Biochemist: The target is the bacterial mono-oxygenase YdhR, and the site is a surface of helices and nearby loops.

Target sequence: MIVEFVQFRHPKGWSREQVLAEARTTVAKWQANDKLIRKHFLIGDDDMAGAFYIWPTREDAERAHDAAWRDGVIKRTGAPPNIRYFDLQMIIDNADGSVREFAADETQWQT

Starting binder sequence: GPPSLLDAGNFEDLEDLIEYFAAALKANPYFDIDNIDDDDLVSFLYDRSPLSEDELRELVEENRDEVDEKRDEVIDYLRKQ

Modelled complex:
């Protein structure tokens, strides 16, 4: 189980509502991905936004954010996407009272 | 039903597509407004669509007249910024 954290800069002067409205355009993509467990869209206190994704493996994340997608981000924005990967060790969820622990996925940390 | 550019994502209308595409292009400080092409649009749509790049290129060709018209509108929008 892994977390993928993607950060991006939203257009200058966009409100919270405008950032969310733009993010809504991606919903069909992520609902169609049968490997994606969860995605949280985030807006910061500055002009930064981001999302964290919960994937079963890093390979699943990299299949969704493939070389063609990364090349497209570079072409559109002039820079590679800002992405970090984390081994997801535990979820404490007070909404349902659960604690879930995950074994390390050896494939997600090969670099 | 017949495919449209709005089927590539959850766009409410083509005006929203234009605004979001223009914002994505403007994020590149080296962006050349005179060289917007189908690859730019396909790349933008690929970032938010469940469709493959090939399916998106087919969608663009099926909507050729609308794409060419909206490209001019994106250019006009960007020049006003």
């Amino acid at each position: 189980m892994i977390v993928e954290f993607v950060q991006f800069r939203h257009p200058k002067g966009w409100s919270r509502e405008q950032v969310l409205a733009e993010a809504r355009t991606t919903v069909a993509k992520w609902q169609a991905n049968d490997k994606l467990i969860r995605k949280h869209f985030l807006i910061g206190d500055d002009d930064m936004a981001g999302a964290f994704y919960i994937w079963p493996t890093r390979e699943d994340a990299e299949r969704a954010h493939d070389a063609a997608w990364r090349d497209g981000v570079i072409k559109r924005t002039g820079a590679p996407p800002n992405i970090r990967y984390f081994d997801l060790q535990m979820i404490i969820d007070n909404a349902d009272g659960s604690v879930r622990e995950f074994a390390a996925d050896e494939t997600q940390w090969q670099t | 039903g017949p495919p449209s550019l709005l089927d590539a994502g959850n766009f409410e209308d083509l005006e929203d597509l234009i605004e979001y595409f223009a914002a994505a292009l403007k994020a590149n400080p080296y962006f050349d407004i005179d060289n917007i092409d189908d690859d730019d649009l396909v790349s933008f749509l690929y970032d938010r669509s469940p469709l493959s790049e090939d399916e998106l290129r087919e969608l663009v060709e099926e909507n050729r007249d609308e794409v060419d018209e909206k490209r001019d509108e994106v250019i006009d929008y960007l020049r006003k910024q």

How do they meet?

Structural biologist: Every structure and outcome here is computed, and none is confirmed by experiment. The binder's second helix lies against target W14, E22, T25 and T77. Its third helix reaches target K29, D66, W69, K75 and R76.

Biochemist: What does A24F/A27F do?

Structural biologist: The modelled interface is essentially unchanged. Both mutations enlarge alanines in helix 2. F24 rests on target R76, which alanine only grazed, and F27 trades target T77 for P11. Binder S43 loses a hydrogen bond to R76. The rings fit without a net gain, so the starting design remains the running best.

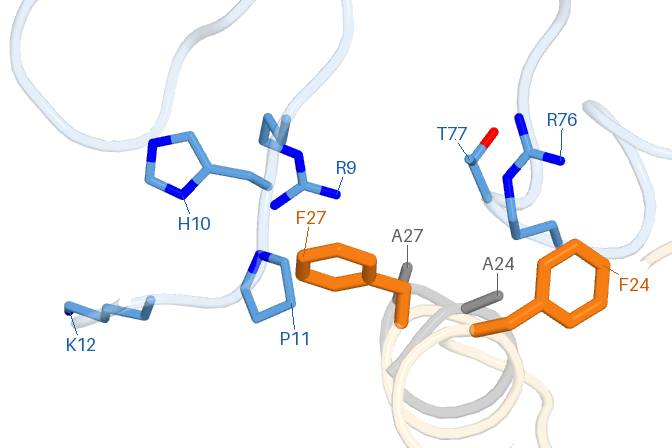
A24F/A27F near target P11, R76 and T77, with old side chains gray, new ones orange and target residues blue. Each close-up shows one of several predicted models, with close polar atoms joined by dashes; some don't hold up in repeat predictions, and the text doesn't count them.

Biochemist: And Y20F/F21W/N28G/Y30D?

Structural biologist: The modelled interface improves, making this the running best. In helix 2, F20 keeps the tyrosine's contacts with target W14, E22 and T25 and adds A21, so shedding the hydroxyl may suit this partly nonpolar patch. Loop residue G28 gives up the asparagine's contacts with target R76 and T77 but bonds to the K75 backbone, and binder P29 now touches K75. W21 and D30 make no lasting target contact. No single mutation can take the credit.

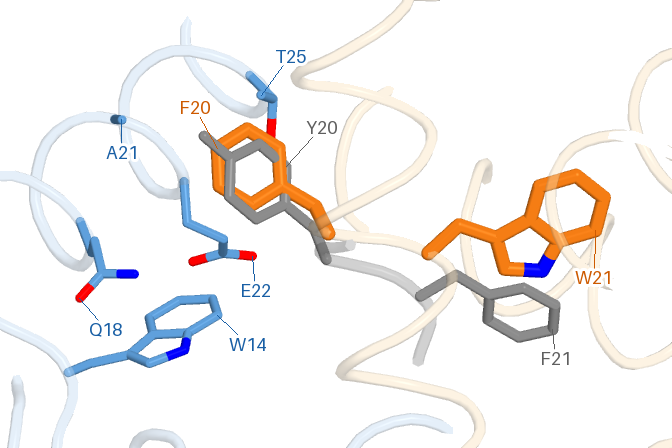
Y20F/F21W with target W14, A21, E22 and T25.

Biochemist: What about P29I/D47Y/R48K?

Structural biologist: The modelled interface deteriorates, and the binder has no reliable placement. In the running best, loop residue P29 touches target K75. In helix 3, D47 bonds to target W69 and R76, while R48 pairs with target E22 and hydrogen-bonds to T25. Tyrosine removes a negative charge and lysine offers fewer hydrogen bonds, so this polar network may be what suffers.

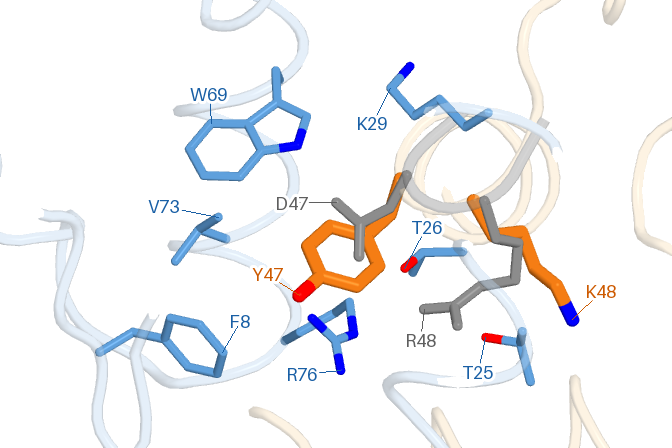
D47Y/R48K with target T25, T26, W69 and R76.

Biochemist: How does N10H/Y46K/R48Y fare?

Structural biologist: Here the modelled interface deteriorates sharply, with no dependable pose. Binder N10, in a loop, has no stable contact to lose, but Y46 in helix 3 lies against target D66, A68 and W69 and hydrogen-bonds to D66 and K29. Lysine lacks that flat ring, and tyrosine at 48 cannot form the salt bridge to target E22. Either loss could matter.

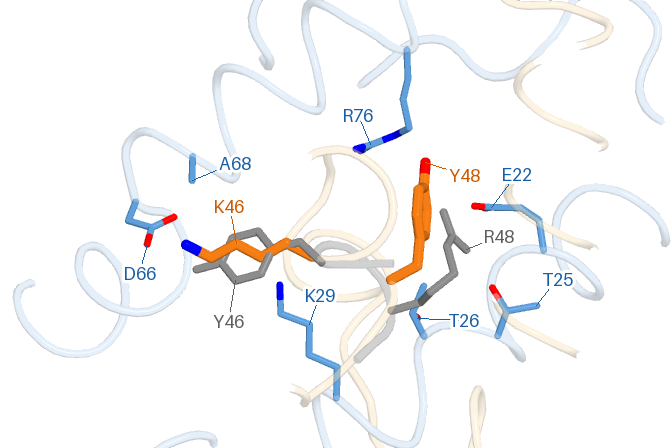
Y46K/R48Y laid onto the earlier pose, near target E22, T25, K29 and D66.

Biochemist: And F20H/D39W/Y46K/E53L?

Structural biologist: Again the modelled interface deteriorates badly, leaving the binder's position uncertain. The Y46 ring goes and the ring at 20 becomes more polar. Binder D39, in helix 3, only brushes target K75, and E53, in helix 4, touches target A68. Y46K recurs, which makes it a suspect, though it never appears alone.

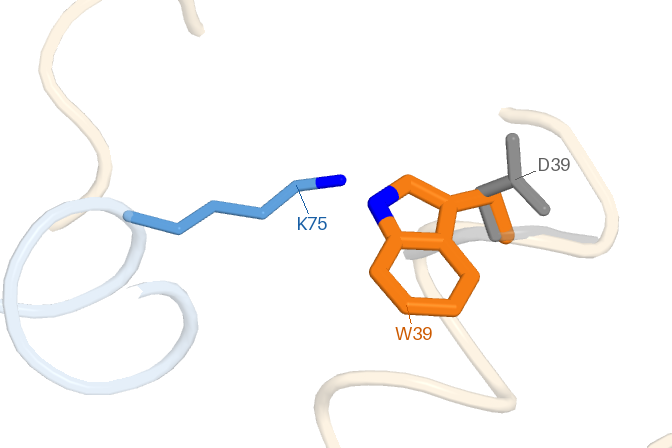
D39W laid onto the earlier pose, beside target K75.

Biochemist: What comes of G1S/E19A/K70L?

Structural biologist: This variant improves the modelled interface and becomes the running best. A19, in helix 2, drops the glutamate's hydrogen bond to target Q18, while the N-terminus and position 70 in helix 5 stay clear of the target. Binder N10 gains contact with target A28, and binder A27 with P11, as binder F20 and A23 ease off W14. That suggests a shift in seating, but the contacts don't identify the cause.

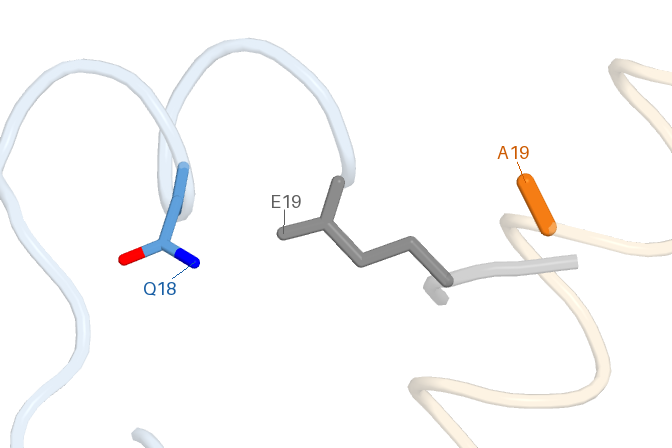
E19A beside target Q18.

Biochemist: What happens with F20Q/W21F/D34E?

Structural biologist: The modelled interface deteriorates greatly, and no pose can be trusted. Binder positions 21 and 34 have no lasting target contact beforehand, whereas F20 covers target A21, E22 and T25. Replacing that ring with a flexible, polar glutamine is the likeliest cause, although W21F could also affect the binder's fold.

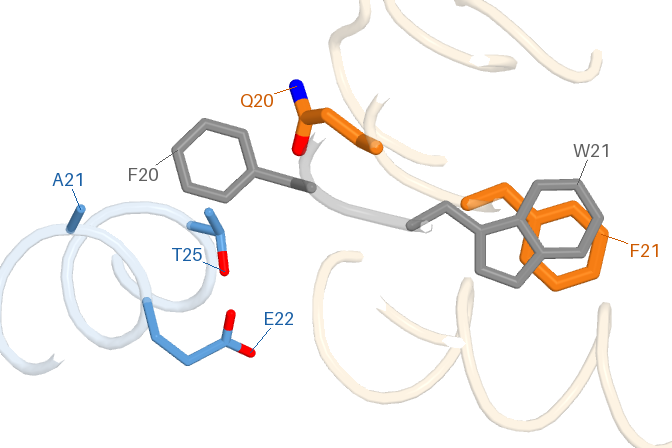
F20Q/W21F with target A21, E22 and T25.

Biochemist: And S49E by itself?

Structural biologist: It makes the modelled interface deteriorate severely. This loop position follows helix 3, and serine and glutamate alike only graze target K29, so the new charge gains no salt bridge. Binder A27 loses target P11, while binder A23, A24 and P50 gain contacts. These shifts don't explain so large a drop. Perhaps the turn needs a small residue.

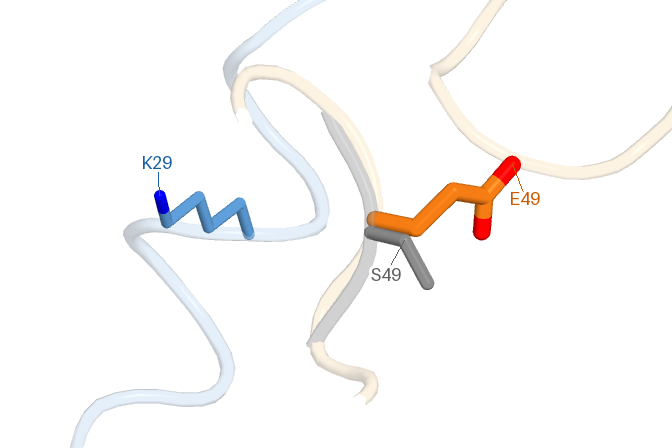
S49E beside target K29.

Biochemist: How about D68E/V74A?

Structural biologist: The modelled interface improves, and both mutations join the running best. They sit in binder helix 5 and make no steady target contact before or after. Glutamate and alanine favor helices more than aspartate and valine do, so a steadier helix is plausible, but that is only an inference.

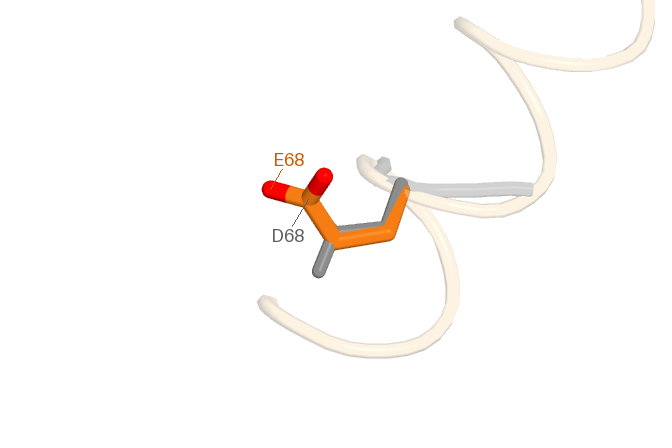
D68E, with no target residue close enough to draw.

Biochemist: What does F20R/E69A give?

Structural biologist: A large deterioration of the modelled interface. Binder R20 still touches target A21 and T25 and even forms a salt bridge with E22, while position 69 in helix 5 stays out of contact. Binder N10 gains hydrogen bonds to the target backbone at T25 and V27, and binder A27 loses P11. If position 20 is responsible, a charge pair is a poor substitute for a ring there.

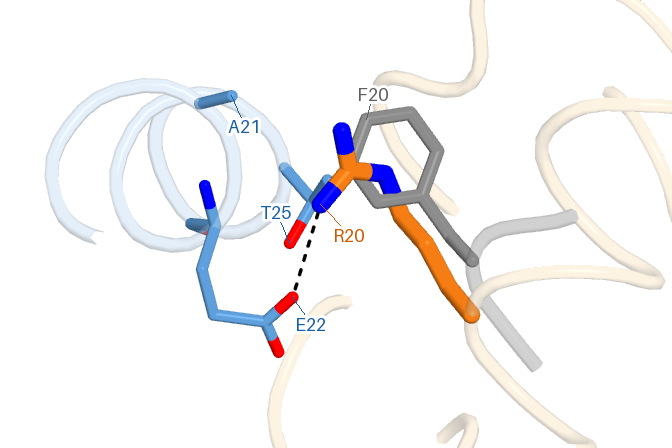
F20R with target A21, E22 and T25.

Biochemist: And R48S/S49E?

Structural biologist: The modelled interface deteriorates steeply, with no settled placement. Serine is uncharged and too short to replace binder R48 against target E22, T25 and T26. However, S49E is already damaging alone, so the cost of losing the arginine cannot be separated out.

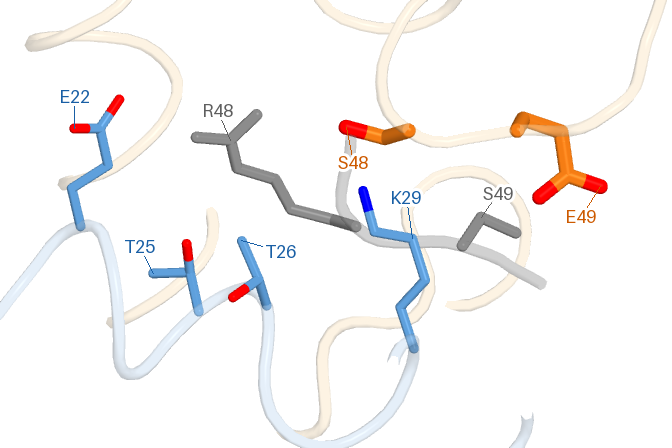
R48S/S49E with target E22, T25, T26 and K29.

Biochemist: What about N10D/A24T/D47N/S49E?

Structural biologist: For this variant the modelled interface deteriorates heavily, and the pose is unresolved. D47N removes the charge that pairs with target R76. N10D adds a charge where the binder touches target A28, and A24T puts a branched side chain in helix 2, near R76. With S49E present again, none of those three can be judged individually.

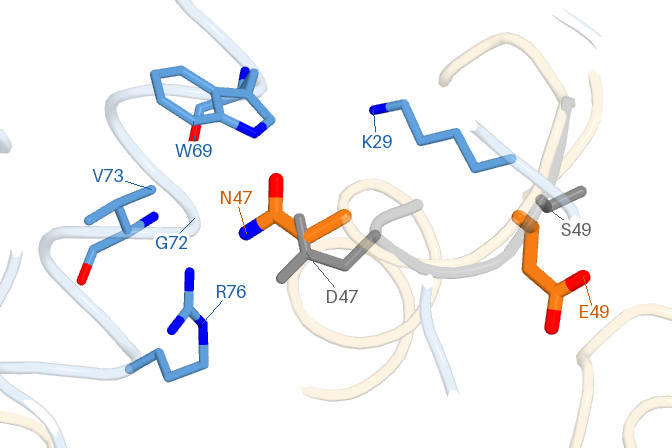
D47N/S49E with target K29, W69 and R76.

Biochemist: What does L17F do?

Structural biologist: It improves the modelled interface and is carried into the running best. Neither leucine nor phenylalanine at this helix 2 position holds a target contact, so the contacts offer no explanation. The larger ring might fill out the binder's own packing and support the helix that carries F20.

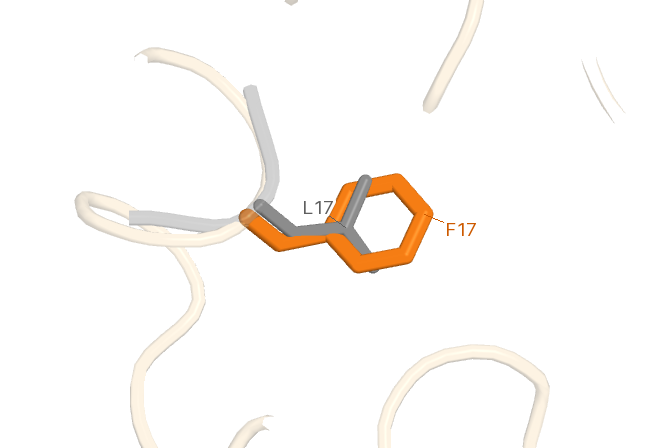
L17F, with no target residue close enough to draw.

Biochemist: And A23D/G28D?

Structural biologist: The modelled interface deteriorates, despite closer contacts. D23, in helix 2, presses against target W14, and D28 forms a salt bridge with target K75, where the old residues merely skimmed the surface. A carboxylate beside tryptophan may pay for shedding its water, or the loop may lose a shape that glycine allows.

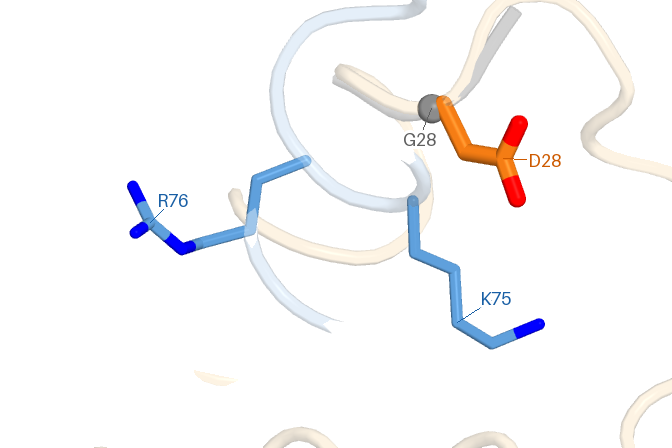
G28D with target K75 and R76.

Biochemist: How does F11W/P29S/R48K/P50E turn out?

Structural biologist: The modelled interface deteriorates markedly. Binder K48 keeps the salt bridge to target E22 but loses the T25 hydrogen bond and the T26 contact, and lies near the like charge of R76. In the loops, W11 still touches target T25, S29 keeps G78 but loses T77, and E50 moves from A32 to A28 and K29. Binder F20 also slips from target A21 and T25 toward W14. Removing two prolines may loosen the loops, but the blame cannot be divided.

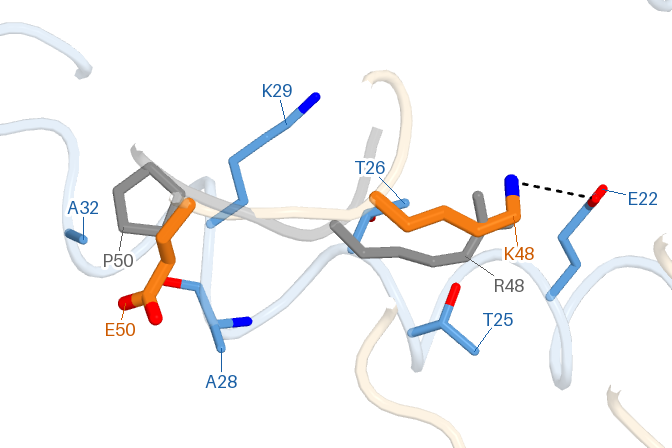
R48K/P50E with target E22, T25, A28, K29 and A32.

Biochemist: And P3R?

Structural biologist: The modelled interface holds about level, so the running best stays. Neither residue at this position near the binder's N-terminus engages the target, which fits the lack of effect.

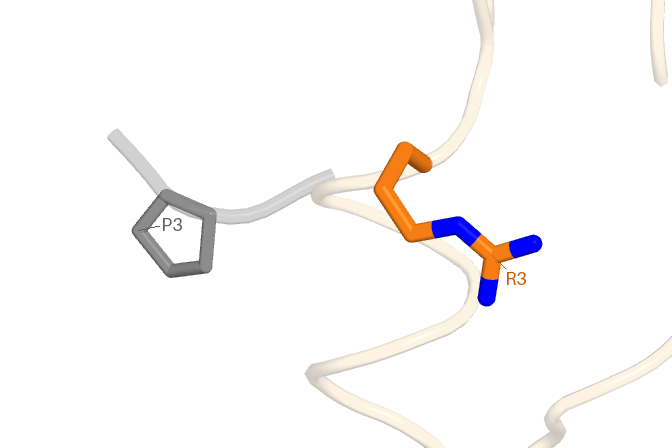
P3R with the old binder laid onto the new pose and no target residue close enough to draw.

Biochemist: Which design is best overall?

Structural biologist: The one carrying G1S/L17F/E19A/Y20F/F21W/N28G/Y30D/D68E/K70L/V74A. Its modelled interface is confidently predicted and greatly improved over the start.

Final binder sequence: SPPSLLDAGNFEDLEDFIAFWAAALKAGPDFDIDNIDDDDLVSFLYDRSPLSEDELRELVEENRDEVEELRDEAIDYLRKQ

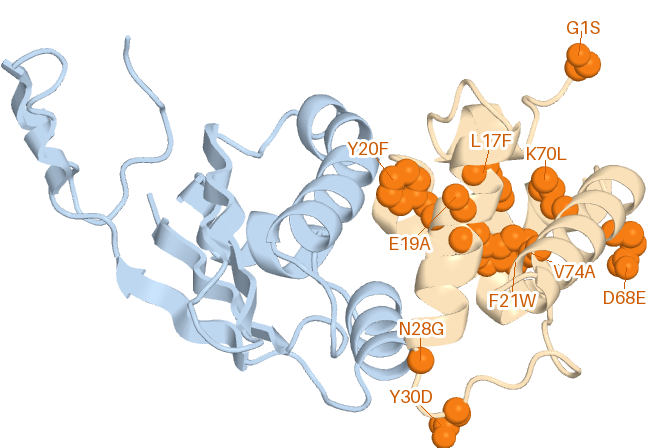
The final complex, with the target pale blue, the binder pale orange and side chains that differ from the start as orange spheres.

Biochemist: So what does this target want from a binder?

Structural biologist: The predictions favor an aromatic ring at binder position 20, preferably phenylalanine, over target A21, E22 and T25, and a tyrosine at 46 against target D66, A68 and W69. They favor arginine at 48, meeting target E22, T25 and T26, and aspartates at 40 and 47 facing target K75 and R76. Binder F11, P29 and P50 add nonpolar contacts around these. Those preferences are inferred from contacts and combined mutations, and position 40 is never varied.

Glutamate at 49 is the clearest thing to avoid. Polar replacements at 20, lysine at 46, substitutions at 47 or 48, and aspartates at 23 and 28 together also appear only in poorer variants. A new salt bridge is no guarantee of a better modelled interface, while mutations outside the contact surface, such as phenylalanine at 17, can improve it.